Designing a minibinder against a DUF5615 domain-containing protein

A phenylalanine on a strand, one residue from the end of the chain, marked the binding site on this DUF5615 domain-containing protein from Planctomycetota. Nearby lay an acidic helix and a basic loop. All structures and outcomes below were computed, and experiments might show different effects on binding.

Target sequence: MRTVIRFHLDENMPKAVAEGLRLRGRDVTTTNEVGLLGASDPEQLSFAHKNGRVIVTQDDDLLTLAAEGSEHSGIVFWTAKRAMGQLIKELDALCYELSAKDMLGQIRFL

Starting binder, 75 residues: NPLKKLYEQLKKNLSEFKTAEKFSIEAAEAAYDFFARAFKKLLKKEGNPSKEIVKEIEEALKEFKELIEEKIKEQ

Structure prediction before any mutation:
Amino acid sequence: MRTVIRFHLDENMPKAVAEGLRLRGRDVTTTNEVGLLGASDPEQLSFAHKNGRVIVTQDDDLLTLAAEGSEHSGIVFWTAKRAMGQLIKELDALCYELSAKDMLGQIRFL
Amino acid sequence: NPLKKLYEQLKKNLSEFKTAEKFSIEAAEAAYDFFARAFKKLLKKEGNPSKEIVKEIEEALKEFKELIEEKIKEQ
Repeated sequence: MRTVIRFHLDENMPKAVAEGLRLRGRDVTTTNEVGLLGASDPEQLSFAHKNGRVIVTQDDDLLTLAAEGSEHSGIVFWTAKRAMGQLIKELDALCYELSAKDMLGQIRFL
Repeated sequence: NPLKKLYEQLKKNLSEFKTAEKFSIEAAEAAYDFFARAFKKLLKKEGNPSKEIVKEIEEALKEFKELIEEKIKEQ
């Protein structure tokens, strides 16, 4: 019941974010690692949802899909105005505050 | 009920921004824009939406916008 949040980072996220989260013991996949390079936004969102992962993105098109009713296991939208280190800290903190179940269908803005 | 779900998420996000240790105007603006867009789309799909939930969402969006305006003035 207390399932820990797992992340999926879309192709435009810096590699250092995945590395920083993994150094903190977080379970992370990236678009490149799962063979989704060049995949459409619906395919990225579907992959993350089927795998119960919160997707971390800078892409407003994923927000549009969510507003149109696409199912998801959580979205974190990063405006890129915050430093990468702060993003990593906040993603890590999110795992202490919320379970994966709590993030279903939720969108957080950082 | 999609409008009720939207309202619950909107209120949760508004509360998070109100209590944020470090307020990001850009993140708050992105959140406001998302909720406003989602609300408009759900209203077009809902044939006879509850007047109460519509009013509650409109008031929450107004509060969100006012919070952002206040934070801009403090900067």

The binder's second helix initially lay across that phenylalanine, F109, and reached the target's helix (D60 to E68) and loop (T79 to R82). Its first helix followed the target's G105 to R108. Each candidate carried one or more swaps in the binder and was compared with the reference, the best design up to that point.

1. F17Y/A38Y scored below the reference. Y17 hydrogen-bonded to the target's F109 backbone, where phenylalanine had only grazed that residue, and Y38 extended alanine's contact with the target's A67 to E68. These added contacts did not explain the decline.

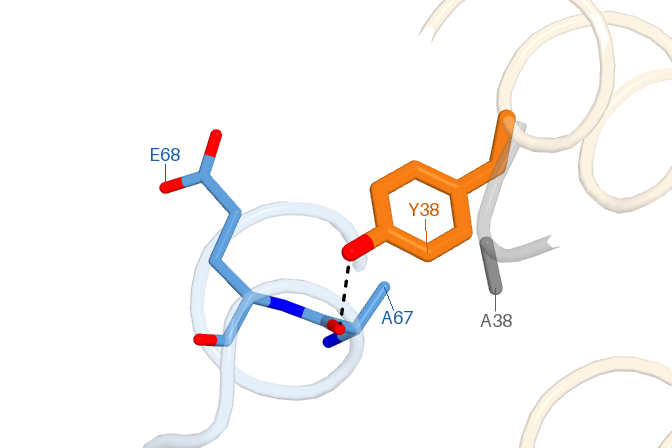
A38Y beside target A67 and E68, with the old side chain gray, the new one orange and target residues blue. These views use one predicted model apiece and draw its polar contacts as dashes; only those that persist from model to model count as bonds in the text.

2. K22S scored about level with the reference and was not kept. This loop position lost its backbone hydrogen bond to the target's R82, suggesting that the bond mattered little.

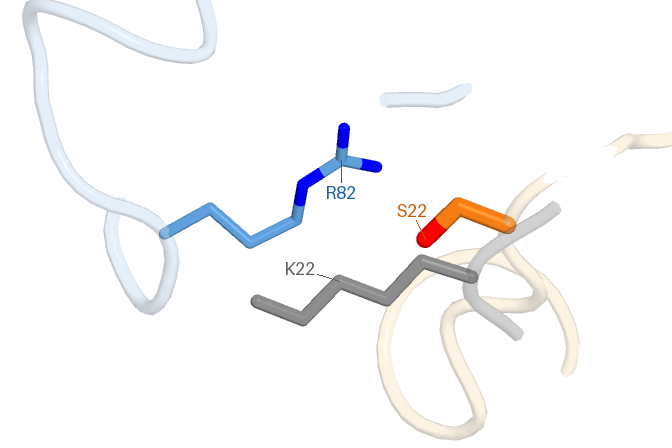
K22S near target R82.

3. E16Q/S24N scored above the reference and replaced it. Q16 still lay against the target's R108, trading a salt bridge for a hydrogen bond, while N24 packed against the target's R82, which serine had scarcely reached. Either swap could have supplied the gain.

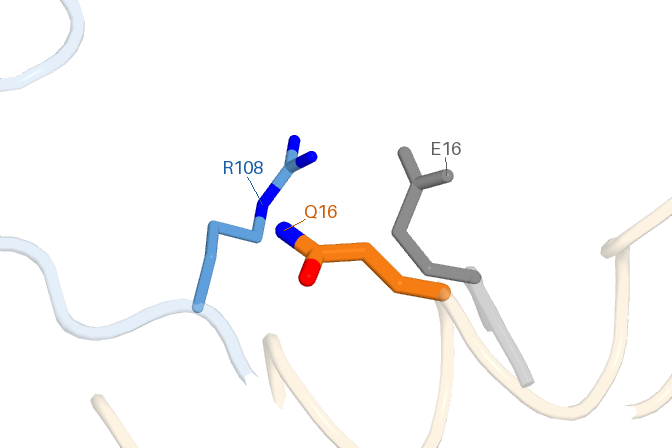
E16Q beside target R108.

4. A27Y fell far below the reference. Alanine had nestled against the target's F109 and L110. Tyrosine also reached R82, but the binder shifted and its N24 and E26 lost packing on the target's loop. The space probably could not take a large ring.

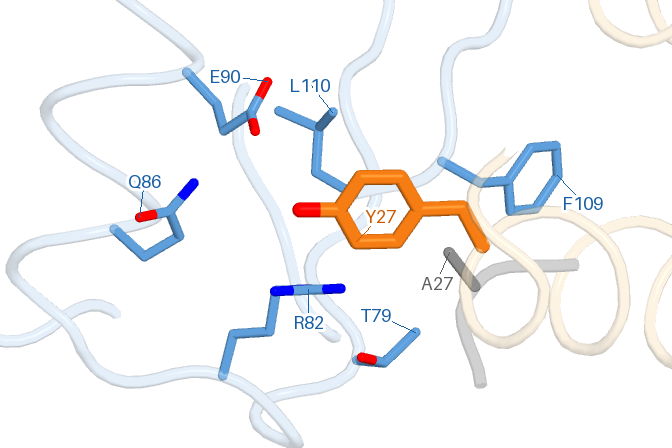
A27Y among target T79, R82, Q86, E90, F109 and L110.

5. P2L/L42F/S50D scored above the reference and was carried forward. P2 and L42 had only brushed the target's A67, whereas L2 packed against E68 and F42 against both residues. Position 50 made no stable contact before or after. Fuller coverage of the target's helix plausibly outweighed the hydrogen bonds that the binder's Q9 lost.

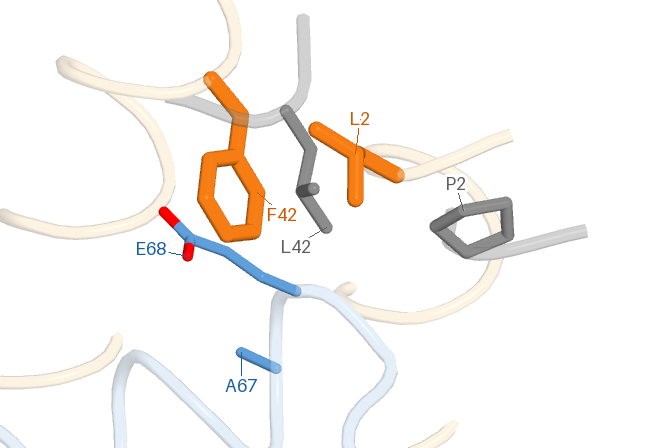
L42F and P2L beside target A67 and E68.

6. With F34M, the candidate scored far below the reference. Phenylalanine had spanned the target's L63, T64 and F109; methionine kept F109 but otherwise turned to D60 and F77. A flexible chain was probably a poor substitute for a broad ring between helix and strand.

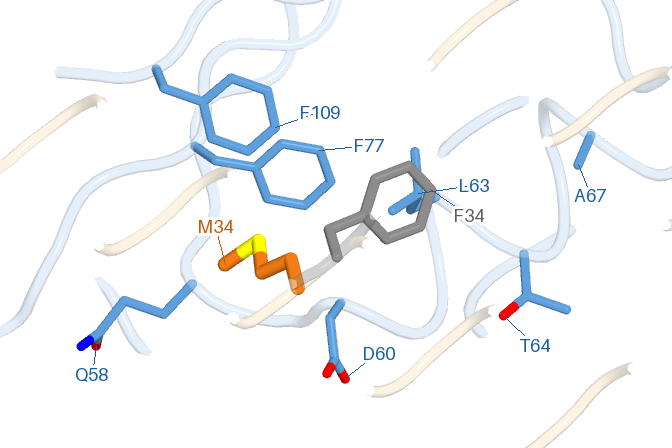
F34M among target Q58, D60, L63, T64, A67, F77 and F109.

7. E26R came in below the reference. Glutamate had packed against the target's K81, and arginine placed a positive charge beside that lysine, making repulsion the likely cause.

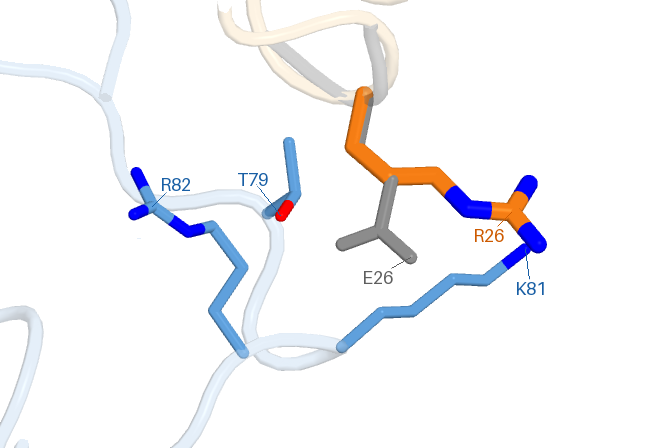
E26R near target T79, K81 and R82.

8. Q16E/A31Y scored far below the reference. Q16 had bonded to the target's R108 and A31 had rested on F109, but the candidate could not be placed reliably on the target. Because the starting design had accommodated E16, crowding by Y31 was the likelier, though unproven, cause.

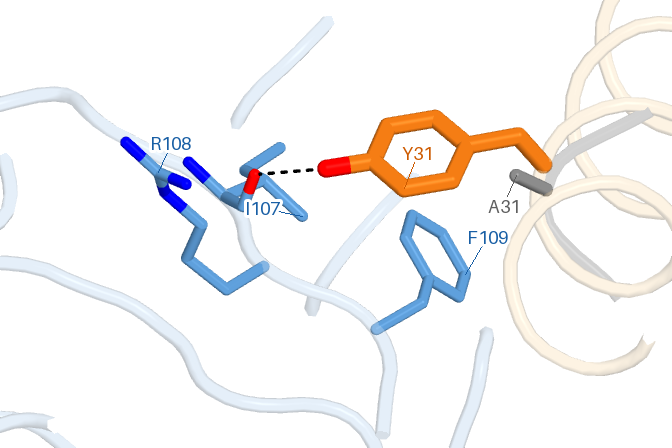
A31Y near target I107, R108 and F109.

9. Q9E/E26R also landed far below the reference. E9 kept glutamine's packing on the target's I107, while R26 left the target's K81 for A80 and the likewise positive R82. The binder's N13 lost its hydrogen bond to the I107 backbone. The drop exceeded that of E26R alone, suggesting an added cost from Q9E.

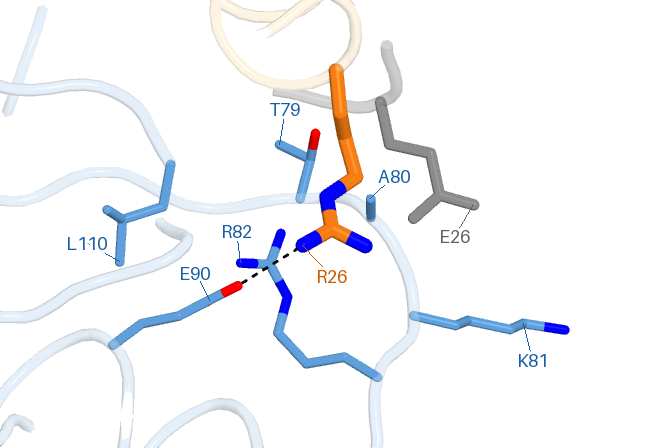
E26R among target T79, A80, K81, R82, E90 and L110.

10. K5R/N13K scored far below the reference. R5 packed on the target's E68 and G69, where lysine had only skimmed G69, and K13 kept asparagine's contacts with I107 and F109. However, the binder's Q9, Q16 and N24 lost packing contacts. The longer, charged K13 may have unsettled the fit near the target's R108.

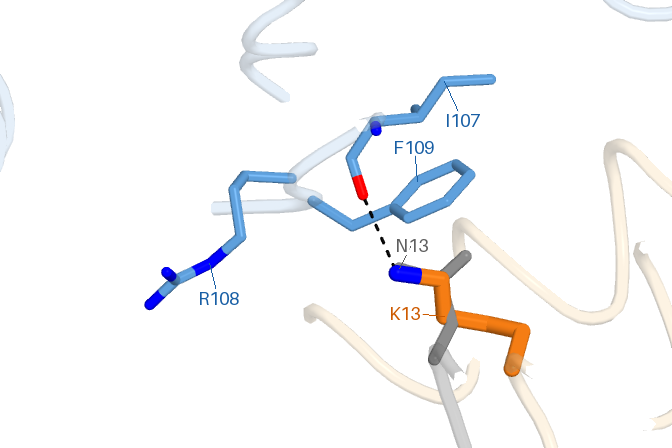
N13K beside target I107, R108 and F109.

11. F35Y roughly matched the reference in score and was set aside. Both rings packed against the target's F109, so the added hydroxyl appeared to be tolerated without benefit.

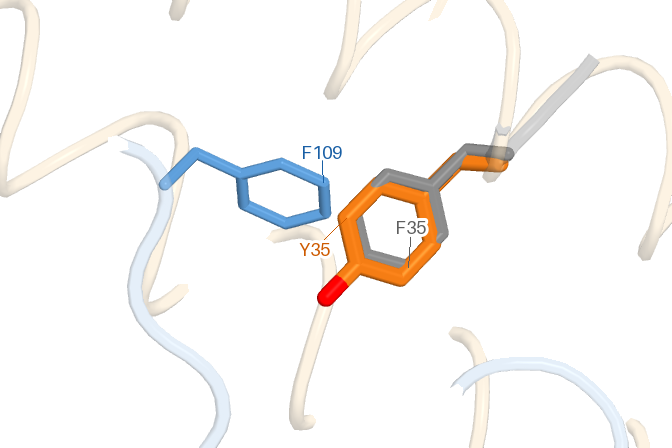
F35Y beside target F109.

12. N24S/F35N dropped far below the reference. S24 largely gave up asparagine's contact with the target's R82, and N35 no longer held F109. Losing the aromatic contact was a plausible cause, although the two swaps were not separated.

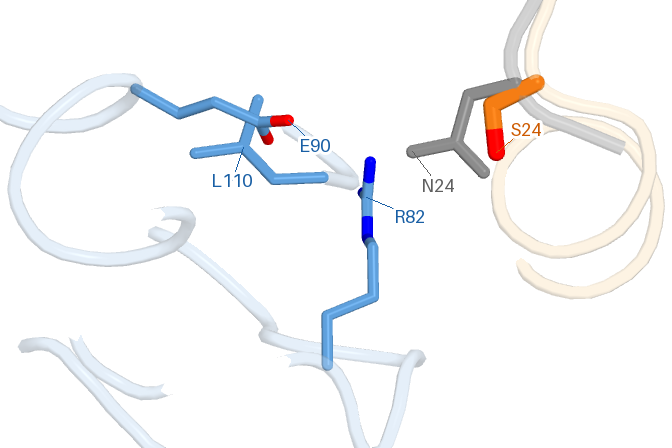
N24S near target R82, E90 and L110.

13. L6F/Q16S scored below the reference. L6 had been marginal to the target's A67, and F6 found no lasting partner. Serine seemed too short to reproduce glutamine's hydrogen bond and packing with the target's R108, which may have contributed.

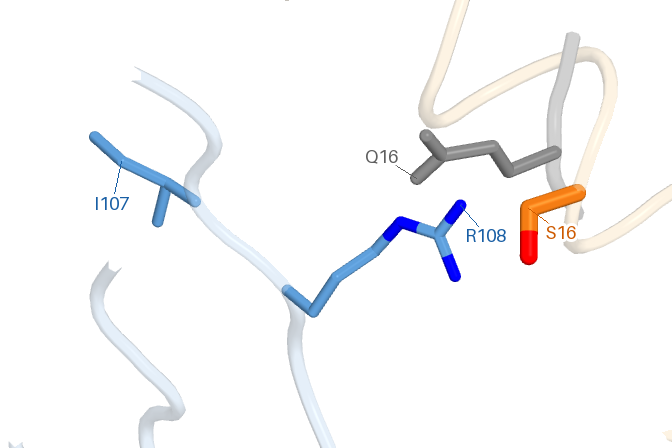
Q16S near target I107 and R108.

14. F34N/R37Q/F42L finished below the reference. N34 still touched the target's L63 and F109 but not T64, neutral Q37 lost arginine's salt bridge to D60, and L42 retreated from A67 and E68. Any of these losses could have mattered. The contacts did not reveal why this candidate suffered less than F34M alone.

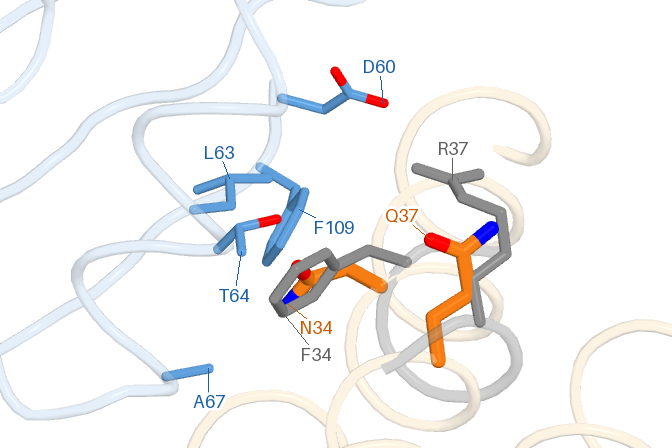
F34N and R37Q near target D60, L63, T64, A67 and F109.

15. R37Y/F42Y scored far below the reference. Y37 exchanged the salt bridge with the target's D60 for packing on T64 and A67 and a hydrogen bond to E68. Y42 kept A67 but lost E68. The new contacts apparently could not make up for the charge pair and packing given up.

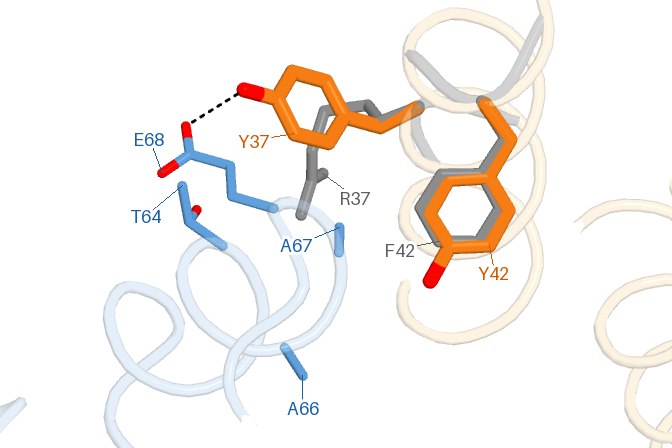
R37Y and F42Y near target T64, A66, A67 and E68, with the old binder laid onto the new pose.

16. For N24L/E26Q/F34I, the score was far below the reference. The original residues had touched the target's R82, K81 and the patch around F109, respectively, but the candidate's placement was too uncertain to assign contacts. Loss of the F34 ring was one possible cause.

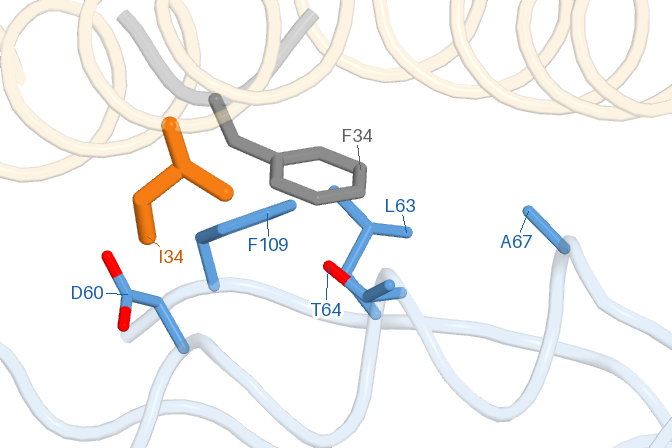
F34I near target D60, L63, T64, A67 and F109.

17. A38M scored above the reference and became the new one. Alanine no longer made a stable contact, whereas methionine packed on the target's T64 and A67. The binder's F34 moved from T64 to A67 and I107, and its Q9 regained a hydrogen bond to the I107 backbone. A flexible, nonpolar chain probably filled spare room against the target's helix.

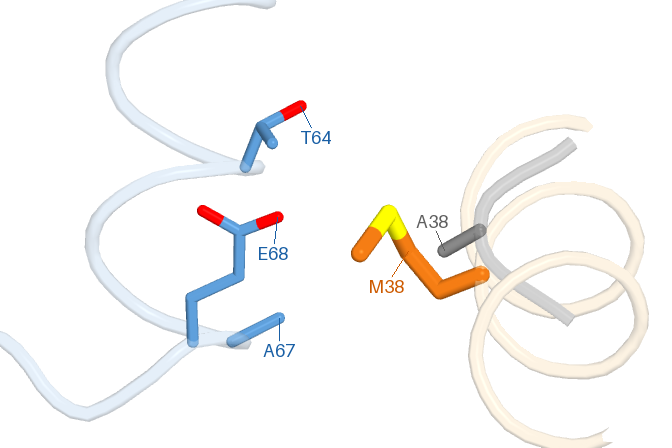
A38M beside target T64, A67 and E68.

18. E26F scored about the same as the reference and was not adopted. Phenylalanine kept glutamate's packing on the target's K81 and added R82. A negative charge therefore seemed dispensable here, even though a positive one had been unfavorable.

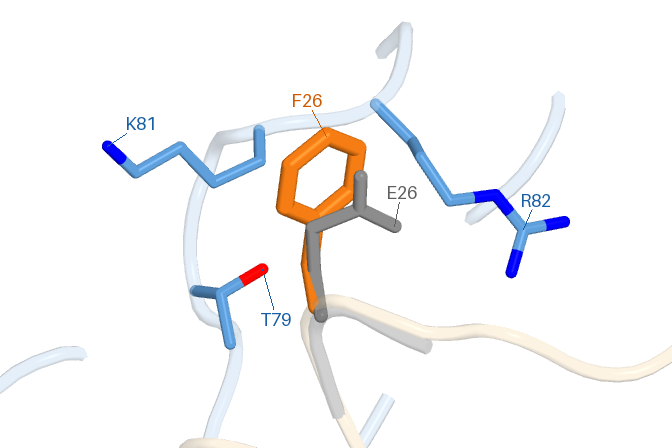
E26F near target T79, K81 and R82.

The best design overall was candidate 17, which carried P2L/E16Q/S24N/A38M/L42F/S50D. It scored far above the starting binder, and its interface was predicted with confidence.

Final binder: NLLKKLYEQLKKNLSQFKTAEKFNIEAAEAAYDFFARMFKKFLKKEGNPDKEIVKEIEEALKEFKELIEEKIKEQ

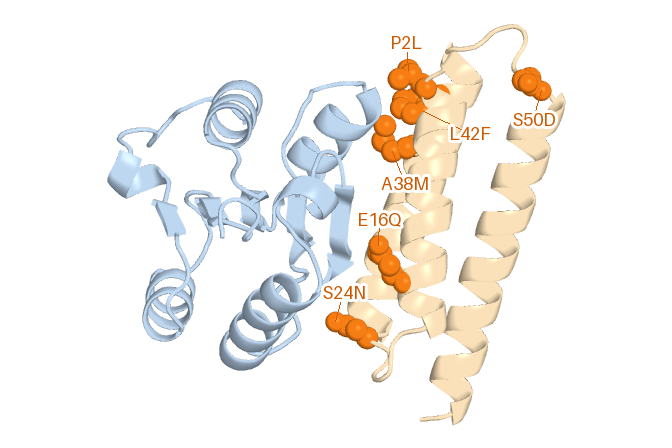
The final complex, with the target pale blue, the binder pale orange and side chains that differ from the start as orange spheres.

The predictions favored a binder that enclosed the target's F109 with aromatic rings at positions 17, 34 and 35 and small side chains at 27 and 31. F34 also linked this patch to the target's L63, A67 and I107. Along the target's helix, they favored nonpolar bulk from M38, F42 and L2, with the binder's R37 and K41 pairing with the target's D60 and E68. Neutral amides suited the edges: Q9 and N13 at the target's I107 backbone, Q16 at R108 and N24 at R82. Many of these preferences rested on combined swaps or final contacts alone. The clearest things to avoid, each tested singly, were a large ring at binder position 27, methionine in place of F34, and a positive charge at position 26 facing the target's basic loop.